Designing a minibinder against Yersinia gp16

The target was the Mu-like prophage protein gp16 from Yersinia.

Target sequence: MNKPQIIRLIHIAKSQLKLDDDTYRVLLANAANGKTSCSVMSFQELQDVYSEFQQRGFKRHFKKPTPRVKPNSKGLSRAAEIPKIRAVWNTMFLHGFVGSDDELALNAYVKRMTSQLNKGVGVAEVGWLDGWLAFRVLECIKQWHIRLMLESMVARRKALPVNPMTGDESRDYPVIANAYEASL

Starting binder sequence: MKPLTRSQFRRWLKHTMFIGPPPDMVELDQPGDDIEMTPEQEAIFERDWAGYQAWVAEQEAAQ

Modelled complex:
């Protein structure tokens, strides 16, 4: 983990543990030599704060309680990619790679990704993607998330997942996400 | 609609799929035909170029 990622995870922990600001600041100060803001902490102090929150019951939940897509949805077309895009974005947020799970932030990403394909006018909201654009955005966001996860594992000297059929490094998104989460 | 050329789409795809976080703007006026790709990336490019062309045709037919 790097400093920005730890800081994001500490903020997720505050929200998940439902800490008011006064309690949060006391917990920071107790773990970080009296410091009450993550921005002035060393890497070790951030790790100490994070460990304190884990001891107080912070658990990284990488999947929401299962919102079931109908098991028998026929016509899982490219339009079905919109829920998957939202799921990947939320997973990136829970991993600490993006600063907000707010759909406004996802919409800004979608607009940037699509702007050059559509005469410089990007699709303003994820829900407006047509089937092919939704497929395109889903593939791009998955590849971006894969690179972030692999870079983190390499930097922490963790074993990278391999494709069991070829022995080569895996590029399968669920495999990499599971390996990344297990490596934390 | 003004679709990307094959060269422009190659550059766009490389920058959005293989290099890193997508930039706010890819410079599409630079040649894309000399961009180095692995055989696996070339196969993805050909698939996605064909998909893009089909998508453009659908947009033009809907006008």
């Amino acid at each position: 983990m790097n400093k920005p990622q730890i800081i994001r995870l500490i903020h997720i922990a505050k929200s998940q543990l439902k800490l008011d600001d006064d309690t949060y600041r006391v917990l920071l100060a107790n773990a970080a030599n009296g410091k009450t803001s993550c921005s002035v902490m060393s890497f070790q102090e951030l790790q100490d704060v994070y460990s304190e929150f884990q001891q107080r019951g912070f658990k990284r939940h990488f999947k929401k309680p299962t919102p079931r897509v109908k098991p028998n949805s026929k016509g899982l077309s490219r339009a079905a990619e919109i829920p998957k895009i939202r799921a990947v974005w939320n997973t990136m947020f829970l991993h600490g790679f993006v600063g907000s799970d707010d759909e406004l932030a996802l919409n800004a990403y979608v607009k940037r990704m699509t702007s050059q394909l559509n005469k410089g006018v990007g699709v303003a909201e994820v829900g407006w993607l047509d089937g092919w654009l939704a497929f395109r955005v889903l593939e791009c966001i998955k590849q971006w998330h894969i690179r972030l996860m692999l870079e983190s594992m390499v930097a922490r000297r963790k074993a990278l997942p391999v494709n069991p059929m070829t022995g080569d490094e895996s590029r399968d998104y669920p495999v990499i996400a599971n390996a990344y989460e297990a490596s934390l | 609609m003004k679709p990307l050329t094959r060269s422009q789409f190659r550059r766009w795809l490389k920058h959005t799929m293989f290099i890193g976080p997508p930039p706010d703007m890819v410079e599409l006026d630079q040649p894309g035909d000399d961009i180095e790709m692995t055989p696996e990336q070339e196969a993805i490019f050909e698939r996605d170029w064909a998909g893009y062309q089909a998508w453009v045709a659908e947009q033009e037919a809907a006008q």

Every structure and outcome described here was predicted by computer, and none was measured.

The first design carried the binder mutation Ile19Arg, and predicted binding was essentially unchanged. Ile19, in the binder's first helix, had only grazed the target's Arg147. With arginine there, the backbone formed a hydrogen bond to Arg147, and contacts appeared elsewhere with the target's Lys119 and Cys140. These additions brought no clear benefit, so the starting design remained the current lead.

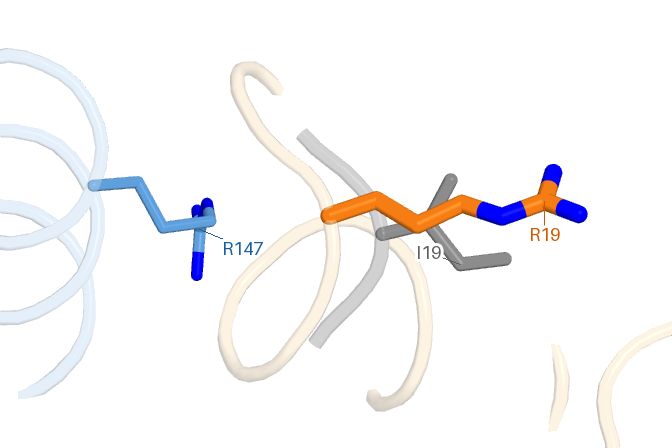
Ile19Arg is shown near the target's Arg147, with the old side chain in gray, the new one in orange and the target residue in blue. In every panel, a dashed line is a polar contact in that particular model; the text goes by what most predictions agree on, which may be fewer bonds.

Asp24Trp and Val26Gln together made predicted binding far weaker. The original loop residues had made glancing contact with the target's Arg112 and Gln116, respectively. The mutant could not be placed reliably on the target, leaving no new contacts to explain the loss or separate the two mutations. Neither was kept.

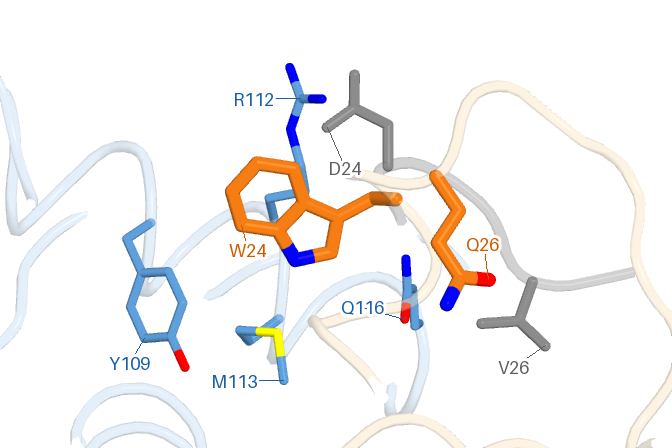
Asp24Trp and Val26Gln are shown with the target's Tyr109, Arg112, Met113 and Gln116.

Pro3Tyr came out ahead in the prediction. Proline, in the binder's opening loop, had made no consistent contact, whereas tyrosine lay against the target's Asn118 and Lys119. Its broad ring probably helped by covering more of that target loop. The binder's Trp55 also gained contact with Asn118 while losing its hydrogen bond to the target's Asp130. This design became the current lead.

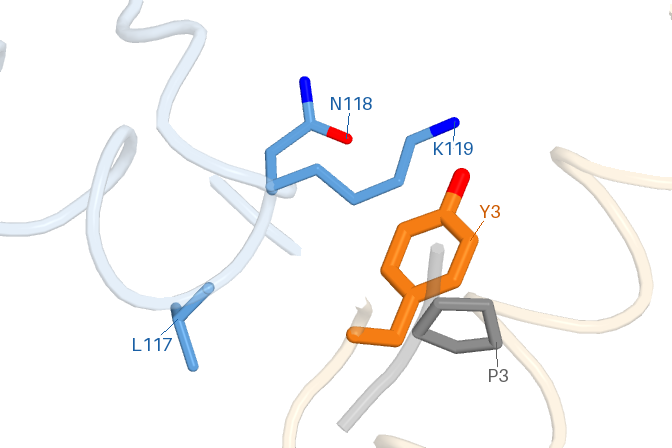
Pro3Tyr is shown with the target's Leu117, Asn118 and Lys119.

Trp55Phe left the modelled interaction about as strong as before. From the binder's second helix, either ring rested against the target's Asn118, Trp132 and Leu133, suggesting that the smaller aromatic side chain was enough for this patch. The current lead kept its tryptophan.

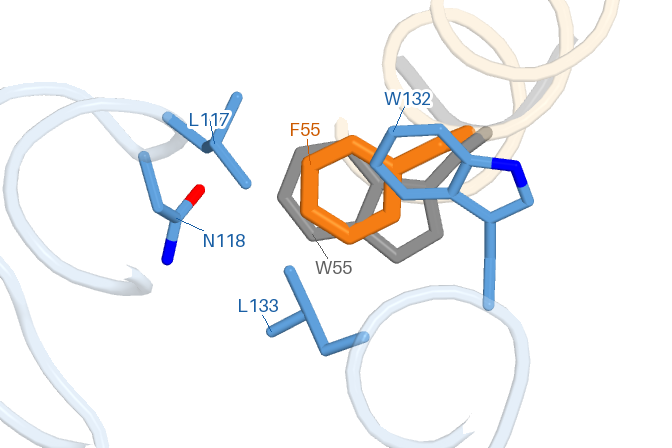
Trp55Phe is shown with the target's Leu117, Asn118, Trp132 and Leu133.

With Asp48Glu, the modelled interaction became much weaker. Asp48, in the binder's second helix, had formed a salt bridge with the target's Arg136. The mutant bound in a different position in the model, with Glu48 against the target's His11, Ser37 and Cys38. Neither new hydrogen bonds there nor separation of the binder's Arg47 from the similarly charged Arg136 made up for the change. Glutamate keeps the charge but is one carbon longer, so the original site probably depended on aspartate's shorter reach. Asp48 stayed.

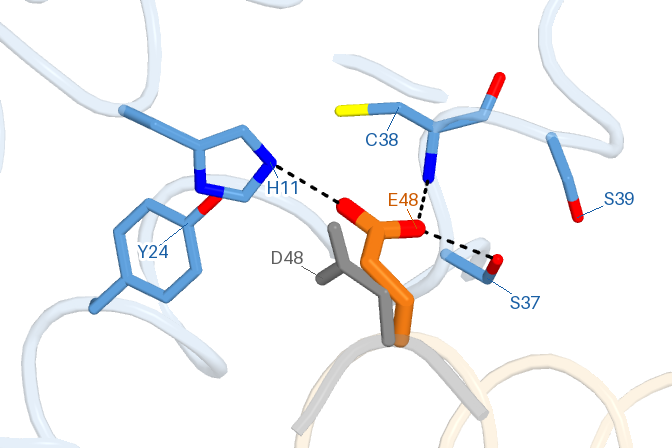
Asp48Glu is shown with the target's His11, Ser37 and Cys38, the old binder being superimposed on the new pose.

A design combining Phe18His, Met25His and Asp48Glu fell far behind in the prediction. The binder's Phe18 and Met25 had only brushed the target's Arg147 and Gln116, respectively, while Asp48 had supplied the salt bridge. No dependable arrangement emerged for the mutant. Because Asp48Glu had caused a large loss alone, this discarded design said little about either histidine.

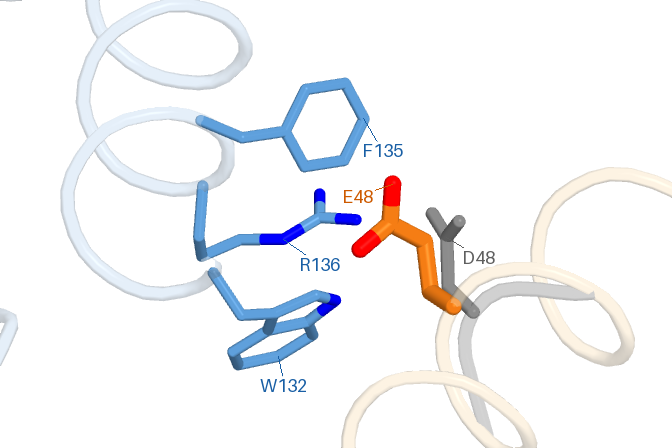
Asp48Glu is shown with the target's Trp132, Phe135 and Arg136, the variant being superimposed on the earlier design's pose.

Lys2Glu with Phe18Trp gave stronger predicted binding. Binder position 2 stayed in light contact with the target's Lys119, and Trp18 skimmed the target's Gln143 as well as Arg147. The binder's Trp55 also regained its hydrogen bond to the target's Asp130. A negative charge near Lys119 may have helped, as may the larger ring, but their effects could not be separated. Both mutations entered the current lead.

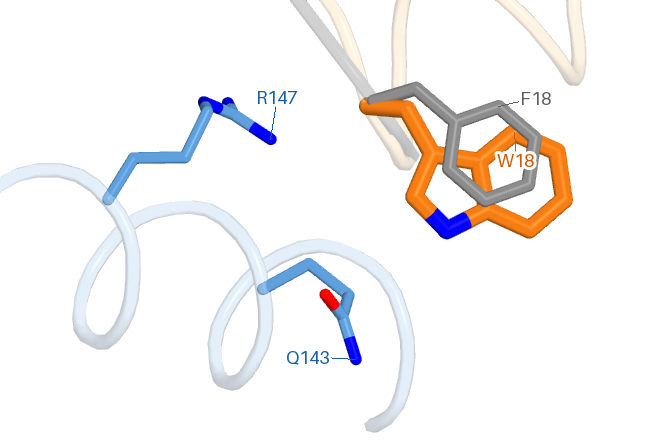
Phe18Trp is shown with the target's Gln143 and Arg147.

Leu4Phe, Met25Val and Tyr52His together weakened the modelled interaction sharply. Phe4 reached the target's Leu117 in addition to Gln116, while Val25 lost methionine's faint contact with Gln116. His52 still lay against the target's Leu117 and Trp132 but lacked tyrosine's hydrogen bond to the Leu117 backbone. That missing bond was a plausible cause, although the other mutations could have contributed. The current lead was unchanged.

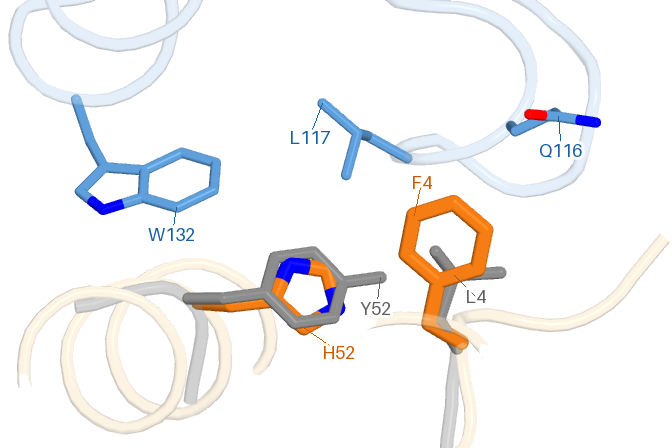
Tyr52His and Leu4Phe are shown with the target's Gln116, Leu117 and Trp132.

Tyr3Arg came out behind in the prediction. Arginine offered a hydrogen bond to the target's Asn118 in place of tyrosine's packing against Asn118 and Lys119, and the binder's Thr16 gained contact with the target's Cys140. A flexible, charged side chain seemed a poor substitute for the ring, and Tyr3 was retained.

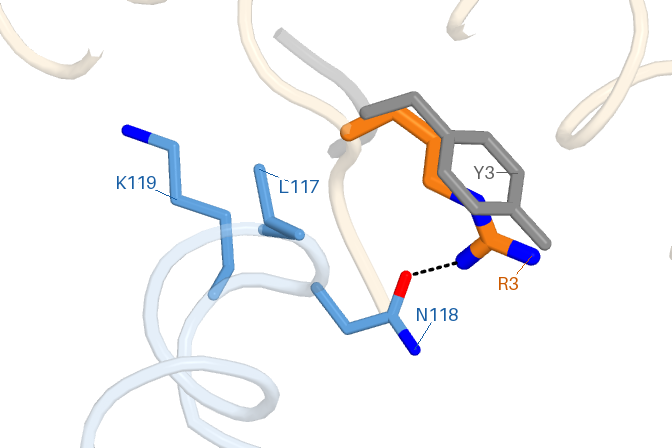
Tyr3Arg is shown with the target's Leu117, Asn118 and Lys119.

When Ile19Arg, Pro21Leu and Trp55Phe were combined, the modelled interaction got stronger. Arg19, like isoleucine, only grazed the target's Arg147, but Leu21 settled against that residue where proline had made no lasting contact. Phe55 preserved tryptophan's packing without the hydrogen bond to the target's Asp130. In the binder's central loop, Pro22 moved from the target's Met113 to Trp144, and Pro23 gained the target's Tyr109 and Arg112. The binder's Thr16 also lost contact with Met113.

Ile19Arg and Trp55Phe had each been neutral in earlier designs, so leucine's packing and the rearranged loop contacts offered a plausible explanation, though Pro21Leu was not tested alone. All three mutations were carried into the current lead.

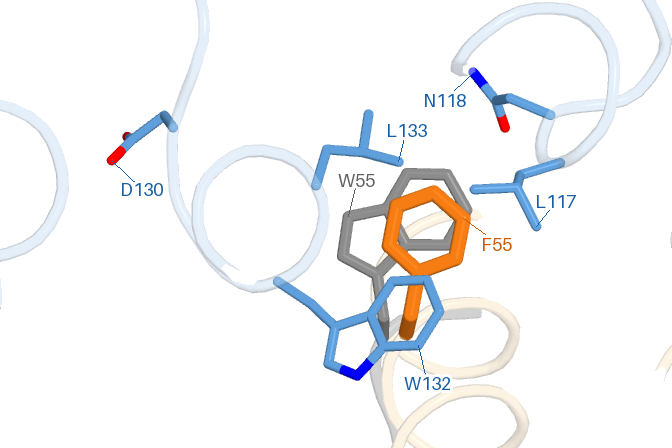
Trp55Phe is shown with the target's Leu117, Asn118, Asp130, Trp132 and Leu133.

Predicted binding was far weaker after Phe55Leu. Leucine still met the target's Trp132 and Leu133 but no longer reached Asn118, and new contacts from the binder's Thr16 and Gly20 did not compensate. Since tryptophan and phenylalanine had performed alike, this position appeared to need a broad aromatic surface beyond simple hydrophobicity. Phe55 stayed.

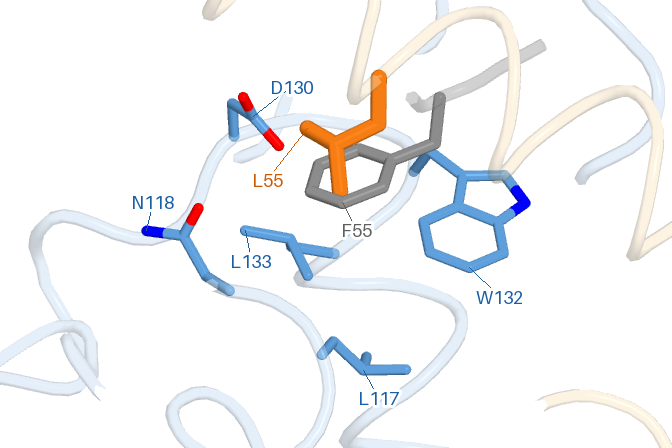
Phe55Leu is shown with the target's Leu117, Asn118, Asp130, Trp132 and Leu133.

Trp12Leu paired with Phe55Leu also came out far behind in the prediction. Trp12, in the binder's first helix, had nestled among the target's Met113, Gln116, Leu117, Arg136 and Cys140 and formed a hydrogen bond to Gln116. The mutant had no trustworthy placement and was dropped. Leucine would probably fill that site poorly, but Phe55Leu alone had already caused a large loss, so the cost of Trp12Leu remained unknown.

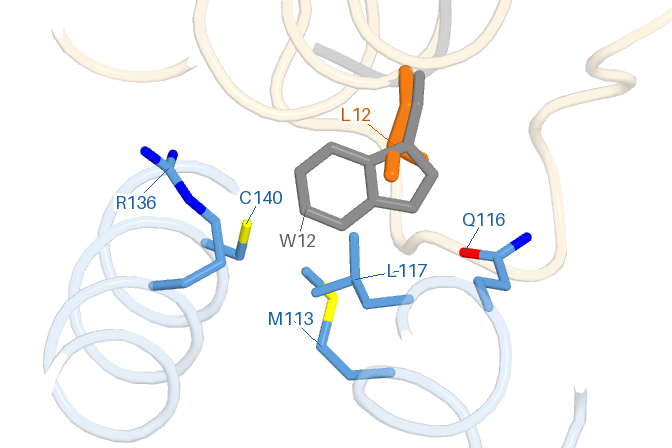
Trp12Leu is shown with the target's Met113, Gln116, Leu117, Arg136 and Cys140.

Tyr3Ser and Tyr52Met made the modelled interaction much weaker. Serine kept only a trace of Tyr3's contact with the target's Lys119 and none with Asn118. Met52 stayed against the target's Leu117 and Trp132 but lost the hydrogen bond to the Leu117 backbone. Either loss could have mattered, and a new salt bridge from the binder's Glu60 to Lys119 did not rescue the design. The current lead kept both tyrosines.

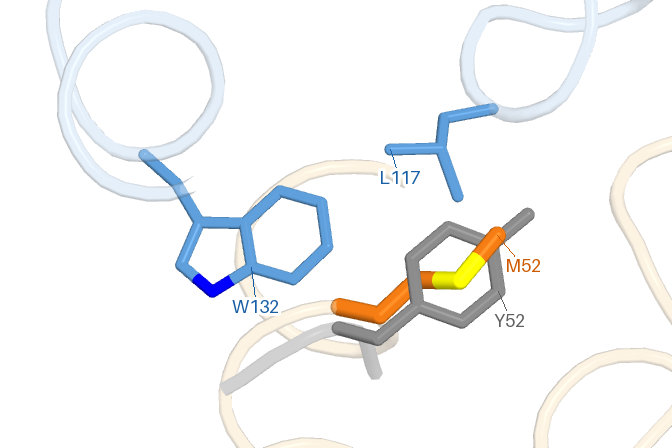
Tyr52Met is shown with the target's Leu117 and Trp132.

Gly51Asn came out roughly level with the current lead in the prediction. At this position in the binder's second helix, glycine and asparagine both made only marginal contact with the target's Trp132. The added side chain apparently found little to do and was not adopted.

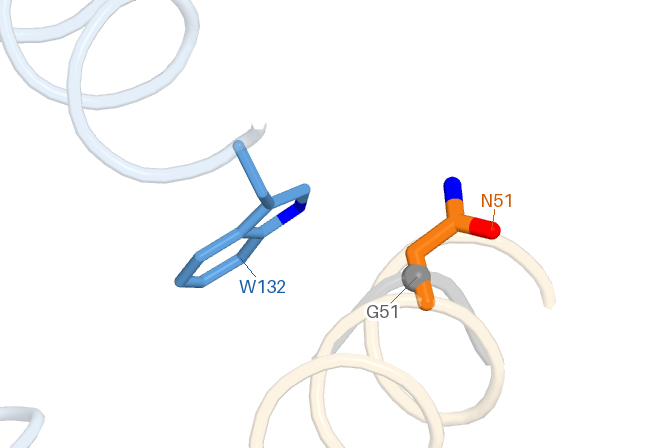
Gly51Asn is shown with the target's Trp132.

With Met17Asp and Pro22Ile, predicted binding became far weaker. Met17, in the binder's first helix, had rested against the target's Glu139, Cys140 and Gln143. Asp17 instead formed a salt bridge with the target's Arg136 as the binder shifted. Ile22 retained contact with the target's Trp144, but the binder's Pro23 lost Tyr109 and Arg112. A short, negative side chain may have been unwelcome beside Glu139, although replacing the rigid proline could also have disturbed the loop. Both mutations were discarded.

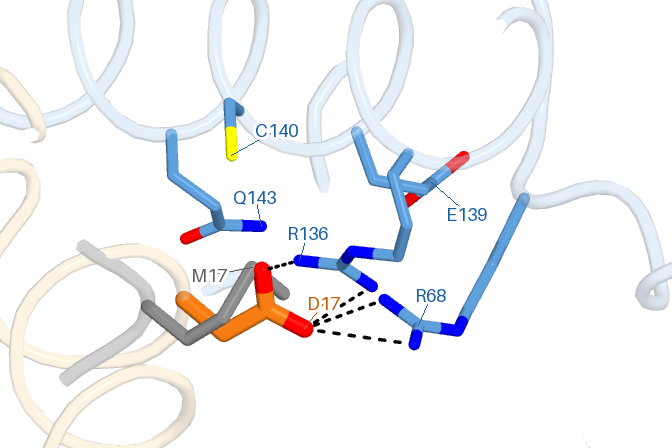
Met17Asp is shown with the target's Arg68, Arg136, Glu139, Cys140 and Gln143.

Met1Asn made no appreciable difference to predicted binding. Methionine had lain against the target's Lys119 and Gly120, while asparagine met only Lys119. The Gly120 contact therefore seemed dispensable, and the current lead stood.

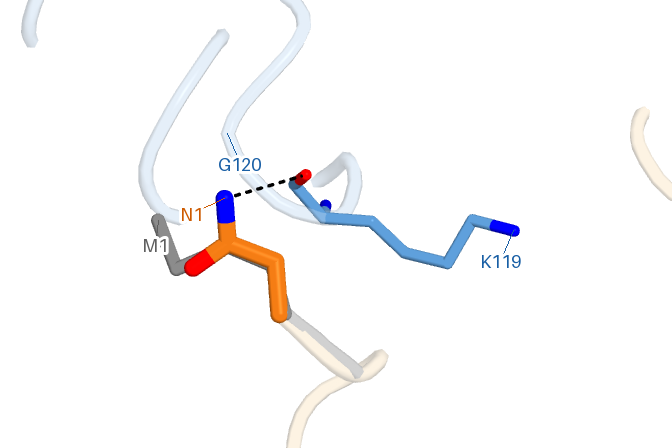
Met1Asn is shown with the target's Lys119 and Gly120.

Tyr3Arg, now tried on the updated current lead, again gave weaker predicted binding. Arginine formed a hydrogen bond to the target's Asn118 and this time kept contact with Lys119, but brought its positive charge close to that lysine. Repulsion may have contributed, although the loss common to both Tyr3Arg designs was the ring's packing against Asn118. Tyrosine stayed.

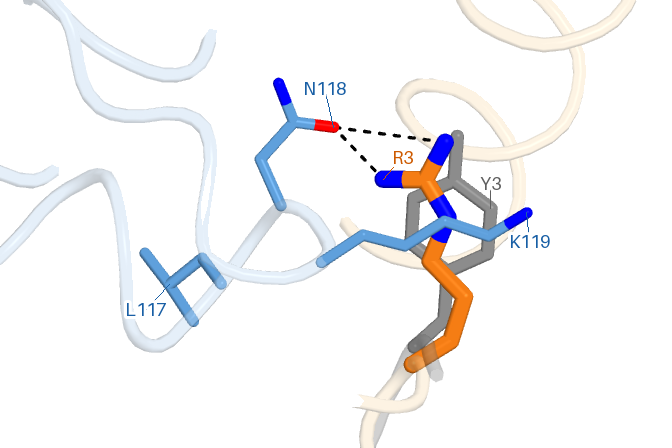
Tyr3Arg is shown beside the target's Leu117, Asn118 and Lys119.

The best design overall carried Lys2Glu, Pro3Tyr, Phe18Trp, Ile19Arg, Pro21Leu and Trp55Phe. Its predicted binding was far stronger than that of the starting design, and its interface was modelled with confidence.

Final binder sequence: MEYLTRSQFRRWLKHTMWRGLPPDMVELDQPGDDIEMTPEQEAIFERDWAGYQAFVAEQEAAQ

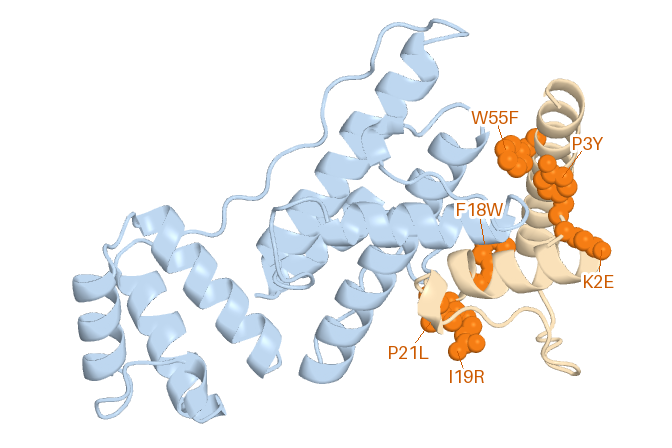
The whole final complex is shown with the target in pale blue, the binder in pale orange and the side chains that differ from the start as orange spheres.

Against this target, the predictions most clearly favored three binder features: tyrosine at position 3 against the target's Asn118 and Lys119, aspartate at 48 paired with its Arg136, and an aromatic ring at 55 over its Asn118, Trp132 and Leu133. Evidence from combined mutations was less direct. It supported a large tryptophan at 12 between the target's Met113, Leu117 and Cys140, an uncharged methionine at 17 beside its Glu139, and a tyrosine at 52 able to hydrogen-bond to the Leu117 backbone. The favored design also set Leu21, Pro22 and Pro23 against the target's Arg147, Trp144 and Tyr109, respectively, and the untested Phe9 against its Leu117 and Trp132.

Binder positions 1, 19 and 51 tolerated the substitutions tried. The predictions disfavored arginine at 3, the longer glutamate at 48 and leucine at 55, along with combinations that removed the Tyr52 hydrogen bond, put aspartate at 17, or paired Asp24Trp with Val26Gln. They generally favored preserving aromatic packing and the existing polar contacts over exchanging them for new hydrogen bonds or salt bridges.